# Nanobody recognition of a desaturase electron transfer partner

The target is the stearoyl-CoA 9-desaturase electron transfer partner from Pseudomonas.

Target sequence: MQTESFSVPRWRSGEAPREVRLRFARSQREVSGDSAASLLEQAEAHGLRPAHGCRQGICASCTCVLLSGCVRDLRSGALCSEPGQPIRLCVSAAHGDLALDL

Starting nanobody: EVQLQASGGGLVQAGGSLRLSCAASRSISSFISMGWYRQAPGKQRELVASIFSNGRILYPDSVKGRFAISRDNAENTVYLQMNSLKPEDTAVYYCNTMRGAFDDFWGQGTQVTVSS

Co-folded model of the target and the binder:
């Protein structure tokens, strides 16, 4: 019987997705986004072309600097709000309004 | 409301140096970041240097190793030391401060012109 998923468990929010404002400071774009989708997916949906490779957080290709705000790691659920730190767009979601050097 | 006063621009020969200053009208100790952007004619504005409240500093590759940002909270001032200047550094330089993702303030620009 093969009913069980072989993927590793991922953190799941107990909260519904929330609307957030996303600022892409380098491209000077301000958009409405949400707290559930990855920042990579949301940037692409708004016409940006961030660097990426594996899209799984293993490589550093999707790294971007968090200028302000908070992100949640989509694999662990961990929150991070240290301004100026690199984050990986493909495995990060917004936790509130934020600005990226993108 | 915070007002930012940028100064120190001018004309300099390639290879030369300039020091920019940005004075804030009130305390900067509570700001998330202070920094410098530049915009050349026909180009988009780009980040040149940022210093964050946690001490992190960010430079793009185009200026890394040549420019140094610092801040003096007692004087409410941020500085940009620009060394080994190139003609491609010619731009209007703007200082910026950020209290939140959508709560930032901009100074008037100061012109930097680097002659070959």

All structures here are computed, and every effect on binding is a prediction rather than a measurement.

## The CDR3 tip and its neighboring loops

The first design combines I32V+N54G+A101L. In the starting nanobody, Ile32 of CDR1 rests on target Pro83, while Asn54 of CDR2 hydrogen-bonds to target Glu82 and the Pro83 backbone. Ala101 of CDR3 lies against target Leu98 and Ala99, its backbone bonded to Arg23 and Ser68. The variant is predicted to bind far worse. It has no reliable pose, so the loss cannot be traced to one substitution.

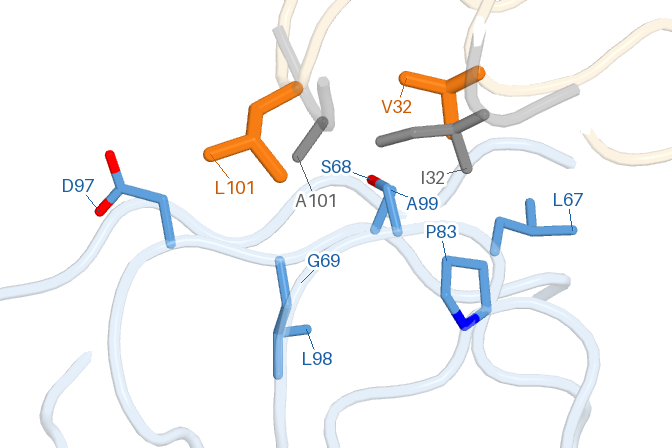
A101L and I32V near target Ser68, Pro83 and Leu98, with old side chains gray, new ones orange and target residues blue. Here and below, any dashes link polar atoms that lie close in one sampled model; a bond that most other predictions lack is treated as absent in the text.

F52N+G100E+A101H changes Ala101 along with Phe52, which covers target Leu67, Pro83 and Gly84, and Gly100, which grazes target Ser68. This design is expected to be a much weaker binder. Its placement is uncertain, though removing an aromatic ring from a nonpolar patch is a plausible cost.

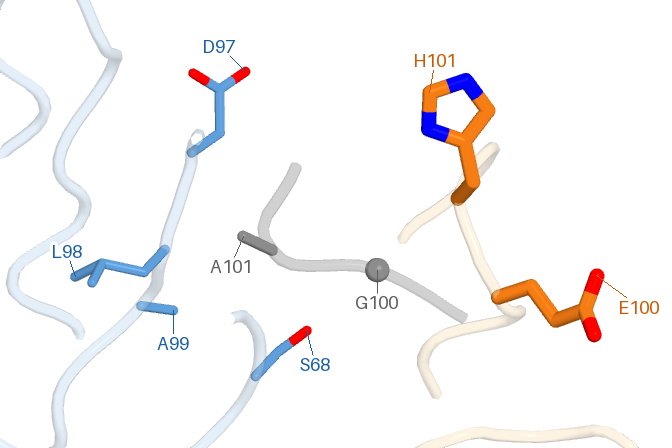
A101H and G100E, overlaid on the earlier pose, beside target Ser68, Asp97 and Leu98.

G100Y+A101G alters only the two CDR3 residues next to target Ser68. The pair is predicted to impair binding severely, and no convincing complex emerges. Moving the glycine along by one position may change how the loop turns, or the tyrosine may lack room.

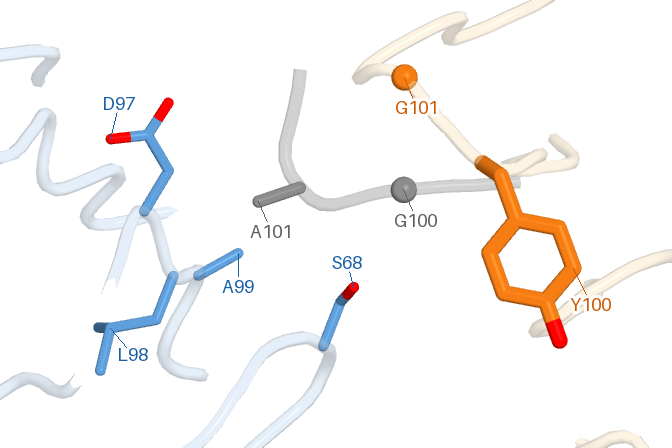
A101G and G100Y on the earlier pose, near target Ser68, Leu98 and Ala99.

N54D+F102L replaces the hydrogen-bonding Asn54 and also Phe102, whose ring lies across target Arg21, Leu22, Arg23, Glu30 and Asp97. The result is a far poorer predicted binder, with no settled pose. Aspartate could repel target Glu82, and leucine lacks the flat face that suits arginine side chains.

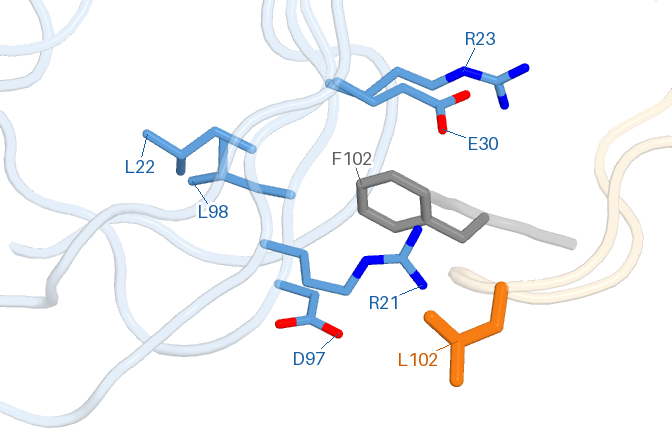
F102L, superimposed on the earlier pose, among target Arg21, Arg23 and Glu30.

R56N+F102L+D104E joins the same leucine to substitutions at Arg56, which leans on target Gly84 and Gln85, and Asp104, which forms a salt bridge with target Arg23. It is predicted to bind much worse and cannot be placed reliably. The lost ring is a suspect shared with the previous design. The starting nanobody remains the current lead.

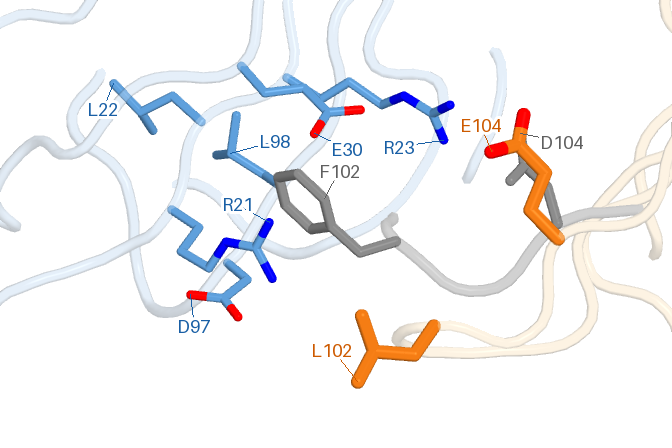
F102L and D104E on the earlier pose, facing target Arg21, Arg23 and Asp97.

A101P+D104E changes two residues that hold target Arg23, one through its backbone and one through its charge. Together they are predicted to improve binding, and this design becomes the current lead. Glu104 keeps the salt bridge. Pro101 retains the backbone bond to Arg23, loses the one to Ser68, and nestles against target Ser68, Asp97 and Leu98. Proline restricts backbone rotation and may hold the loop in its bound shape, although its effect is not isolated here.

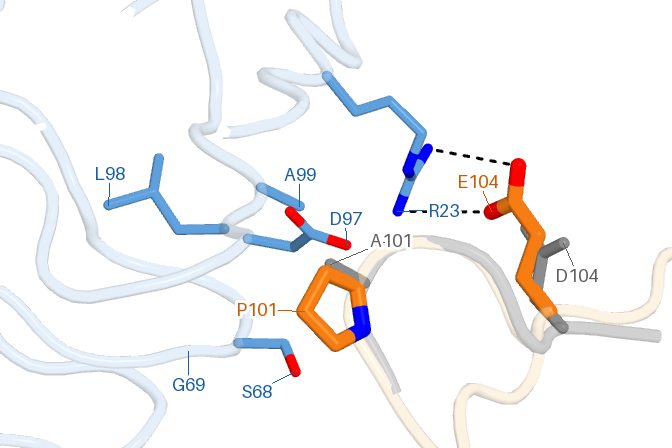
A101P and D104E with target Arg23, Ser68, Asp97 and Leu98.

## CDR2 and the surface around target Pro83

L58I+G100D involves Leu58, in contact with target Val65, and Gly100, at the fringe of target Ser68. Predicted binding is essentially unchanged, and neither substitution is kept. Isoleucine still meets Val65, and aspartate only brushes Ser68, suggesting some latitude at both positions.

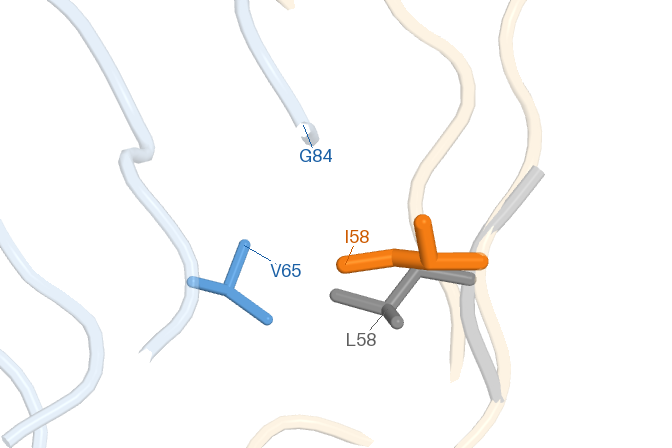
L58I beside target Val65 and Gly84.

In S30G+R56T+E104D, Ser30 of CDR1 has no persistent partner, Arg56 lies along target Gly84 and Gln85, and Glu104 pairs with target Arg23. The design is a better predicted binder and takes over as the current lead. Thr56 stays against Gly84 and adds a hydrogen bond to Gln85, Asp104 preserves the salt bridge, and Gly30 makes no lasting contact. The new bond is a plausible source of the gain, but the three substitutions share the credit.

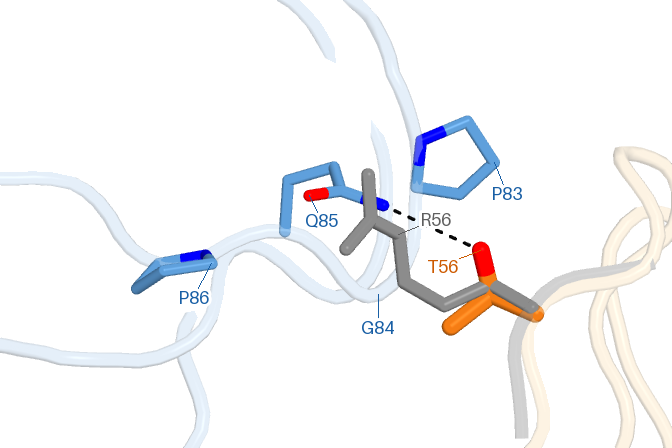
R56T next to target Gly84 and Gln85.

N54I alone replaces the amide that bonds to target Glu82 and the Pro83 backbone. It is predicted to impair binding greatly. Ile54 settles on target Leu67, Pro83 and Gly84, and the nanobody shifts: Ile32 leaves target Pro83 for Ser68, and framework Gln44 and Arg45 lose target Arg26 and Gln28. Binder Leu47 and Leu58 find new contacts, apparently without compensating. Hydrogen bonds are directional, so those of Asn54 probably fix an alignment that nonpolar contact cannot.

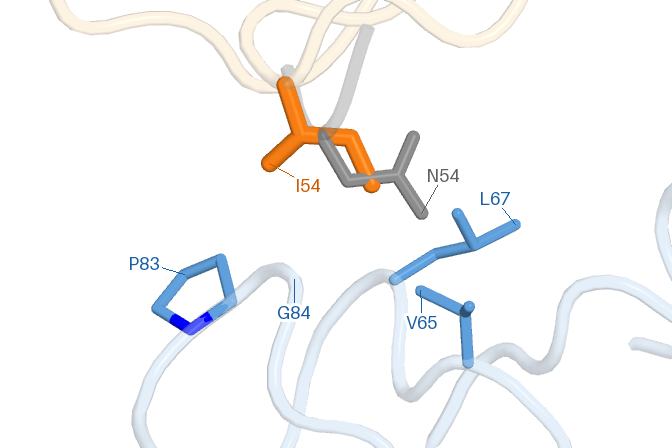
N54I near target Leu67, Pro83 and Gly84, with the old binder overlaid on the new pose.

S53W+N54W places tryptophans at that asparagine and at Ser53, which skims target Pro83. A much weaker binder is expected. Trp53 hardly engages, while Trp54 occupies the same patch as the isoleucine did. The pose shifts again and sheds the same contacts, supporting the inference that bulk cannot replace the hydrogen bonds of Asn54.

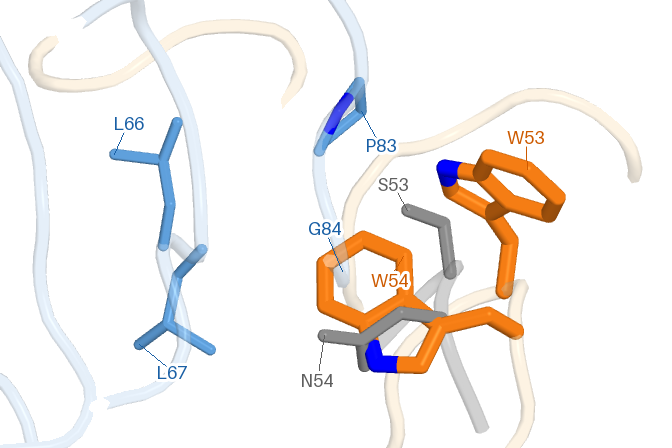
N54W and S53W by target Leu67 and Pro83, with the old binder laid onto the new pose.

## CDR3 and the surface around target Arg23

T56S+F102H trims a methyl group from Thr56, the partner of target Gln85, and exchanges the ring that spans target Arg21 to Arg23. This variant is predicted to bind far worse and has no dependable pose. Since serine keeps a hydroxyl, the smaller, more polar histidine is the likelier cause, though the two are not separated.

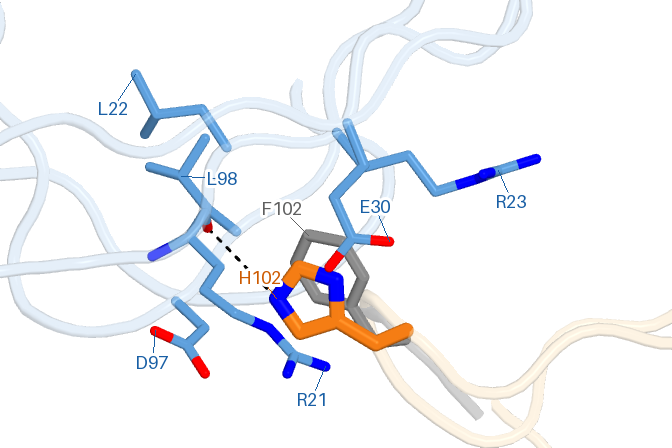
F102H among target Arg21, Leu22, Arg23 and Glu30.

I32F+F102Y+D104S enlarges Ile32 beside target Pro83, adds a hydroxyl to Phe102 near target Glu30 and Asp97, and removes the charge facing target Arg23. The combination is a much poorer predicted binder. With no trustworthy complex to inspect, crowding and the missing salt bridge both remain possible reasons.

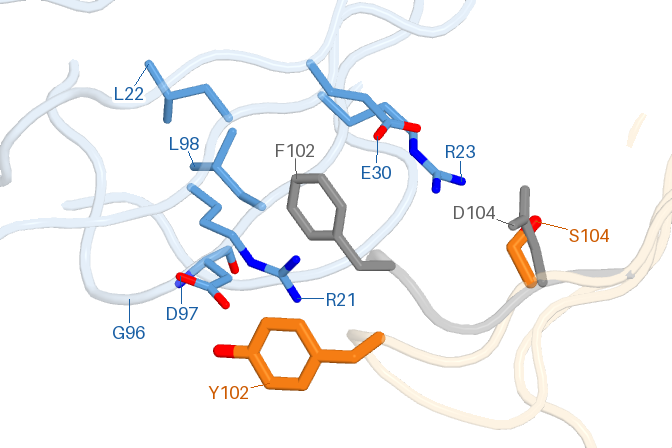
F102Y and D104S, set on the earlier pose, near target Arg23, Glu30 and Asp97.

M98E replaces a CDR3 methionine that rests against target Leu67 and Ser68. This single substitution is predicted to improve binding and enters the current lead. Glu98 forms a salt bridge with target Arg23 and a hydrogen bond to Ser68. Binder Ile32 now also reaches Ser68, and Asp104 adds close packing to its own bridge with Arg23. A carboxylate probably suits this site because it satisfies a charge and a hydrogen-bond donor that methionine leaves unused.

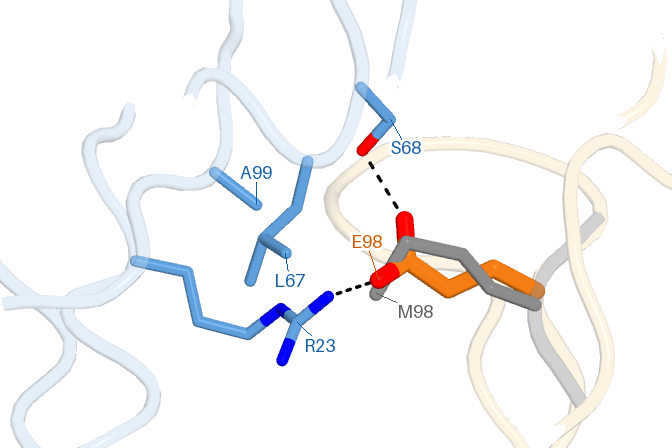
M98E with target Arg23, Leu67 and Ser68.

F102G+D104N removes the ring lying over target Arg21 to Arg23 and neutralizes the aspartate paired with Arg23. The design is expected to be a far weaker binder, and its position on the target is unresolved. Glu98 apparently cannot make up for losing both neighbors.

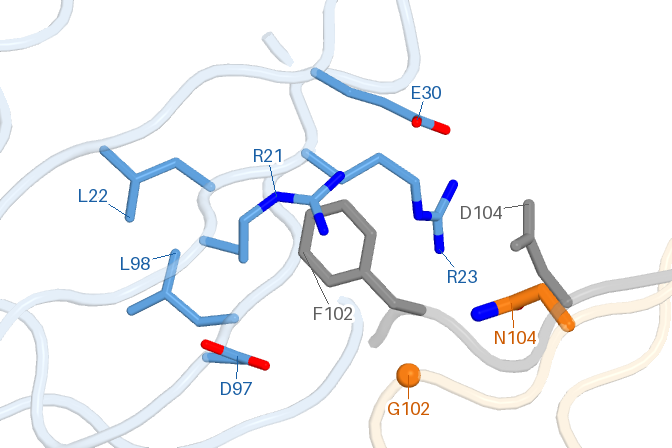
F102G and D104N on the earlier pose, opposite target Arg21, Arg23 and Glu30.

## Across the CDR2 and CDR3 patches

F52W enlarges the CDR2 ring that sits on target Leu67, Pro83 and Gly84. With this change alone, the nanobody is predicted to bind much worse. No clear pose survives to show why, but the patch may fit a phenyl ring too closely to admit an indole.

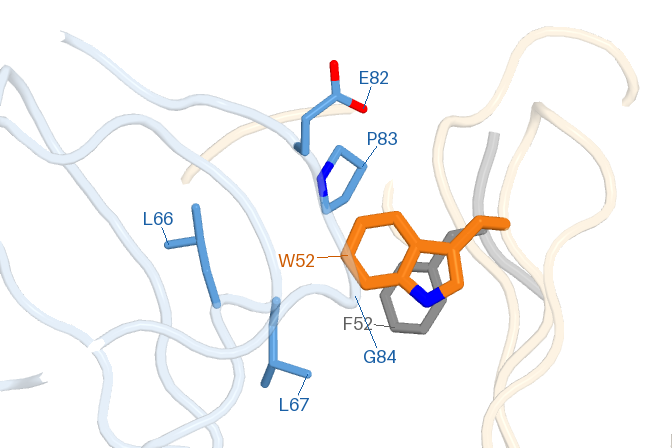
F52W, overlaid on the earlier pose, against target Leu67, Pro83 and Gly84.

S53A+P101V+F102L alters Ser53, marginal to target Pro83, and the Pro101 and Phe102 pair that meets target Arg23 and Asp97. These substitutions are predicted to impair binding heavily, leaving no credible pose. A looser loop may contribute, and the result fits the pattern of every design that replaces Phe102.

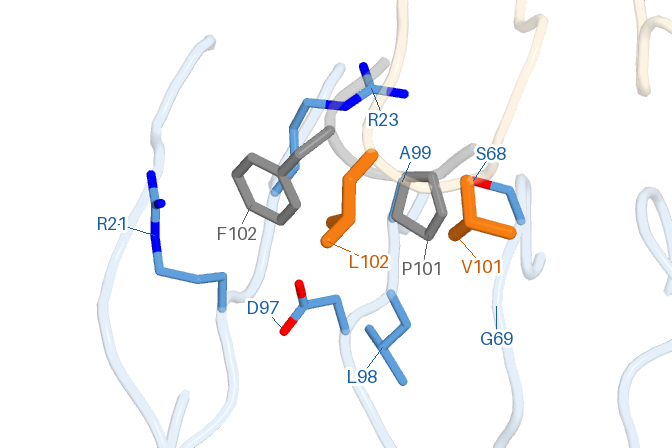
F102L and P101V on the earlier pose, near target Arg23, Ser68 and Asp97.

I32P+T56I+D104G spans all three loops. Ile32 touches target Ser68 and Pro83, Thr56 bonds to target Gln85, and Asp104 pairs with target Arg23. The outcome is a far poorer predicted binder. Pro32 scarcely reaches Pro83, Ile56 keeps contact but has no hydrogen bond, and Gly104 lets go of Arg23. Although Pro101 gains target Ala99, other contacts lapse, including the bond from Glu98 to target Ser68. Several losses probably add up.

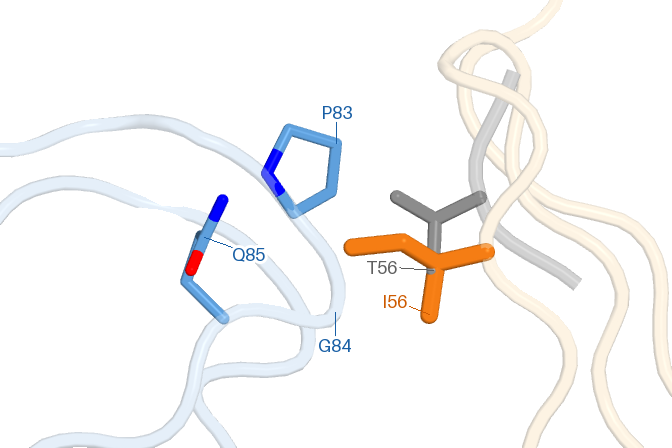
T56I alongside target Pro83, Gly84 and Gln85.

T56R+E98Q changes the threonine bonded to target Gln85 and the glutamate that links target Arg23 and Ser68. It is predicted to bind much worse. Arg56 touches Gly84 and Gln85 without the hydrogen bond. Gln98 keeps its bond to Ser68 but cannot form the salt bridge, and Asp104 loses its packing against Arg23. This suggests that charge matters at position 98, though the substitution at 56 may share the blame.

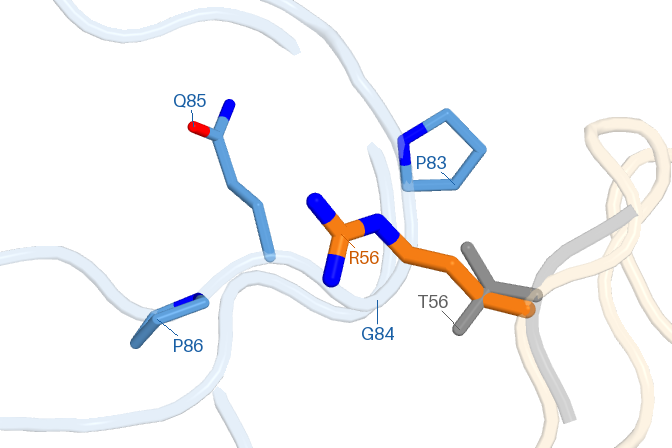
T56R beside target Gly84, Gln85 and Pro86.

## The whole interface

The best design overall carries S30G+R56T+M98E+A101P. It is predicted to bind far better than the starting nanobody, with moderate confidence in the modeled interface.

Final sequence: EVQLQASGGGLVQAGGSLRLSCAASRSISGFISMGWYRQAPGKQRELVASIFSNGTILYPDSVKGRFAISRDNAENTVYLQMNSLKPEDTAVYYCNTERGPFDDFWGQGTQVTVSS

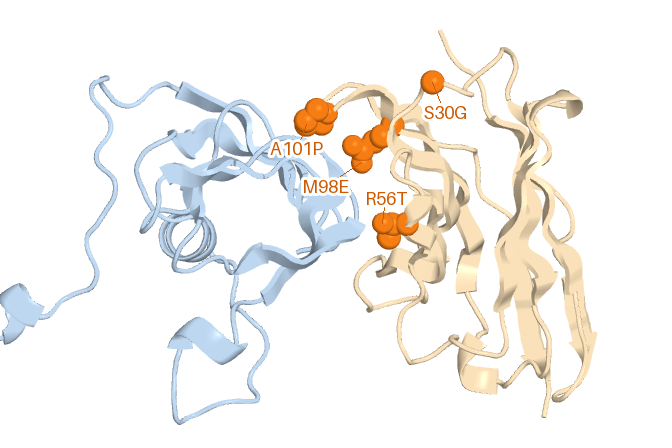
The final complex, with the target pale blue, the binder pale orange and side chains that differ from the start as orange spheres.

Around target Arg23, the predictions favor acidic side chains on CDR3: glutamate at 98, which also bonds to target Ser68, and aspartate or glutamate at 104. Between them, they favor proline at 101 and phenylalanine at 102. Every replacement of Phe102 accompanies a large predicted loss, although none is tested alone.

Around target Pro83, they favor phenylalanine at binder position 52, the hydrogen-bonding amide of Asn54 and, less certainly, threonine at 56 to meet target Gln85. Aliphatic residues at 32 and 58 complete this patch, while framework Gln39, Gln44 and Arg45 engage the target at Arg26 and Gln28.

The predictions argue against enlarging Phe52, making position 54 hydrophobic, or stripping negative charge from around target Arg23. On this surface, they favor closely fitted rings and well-placed polar partners over added bulk.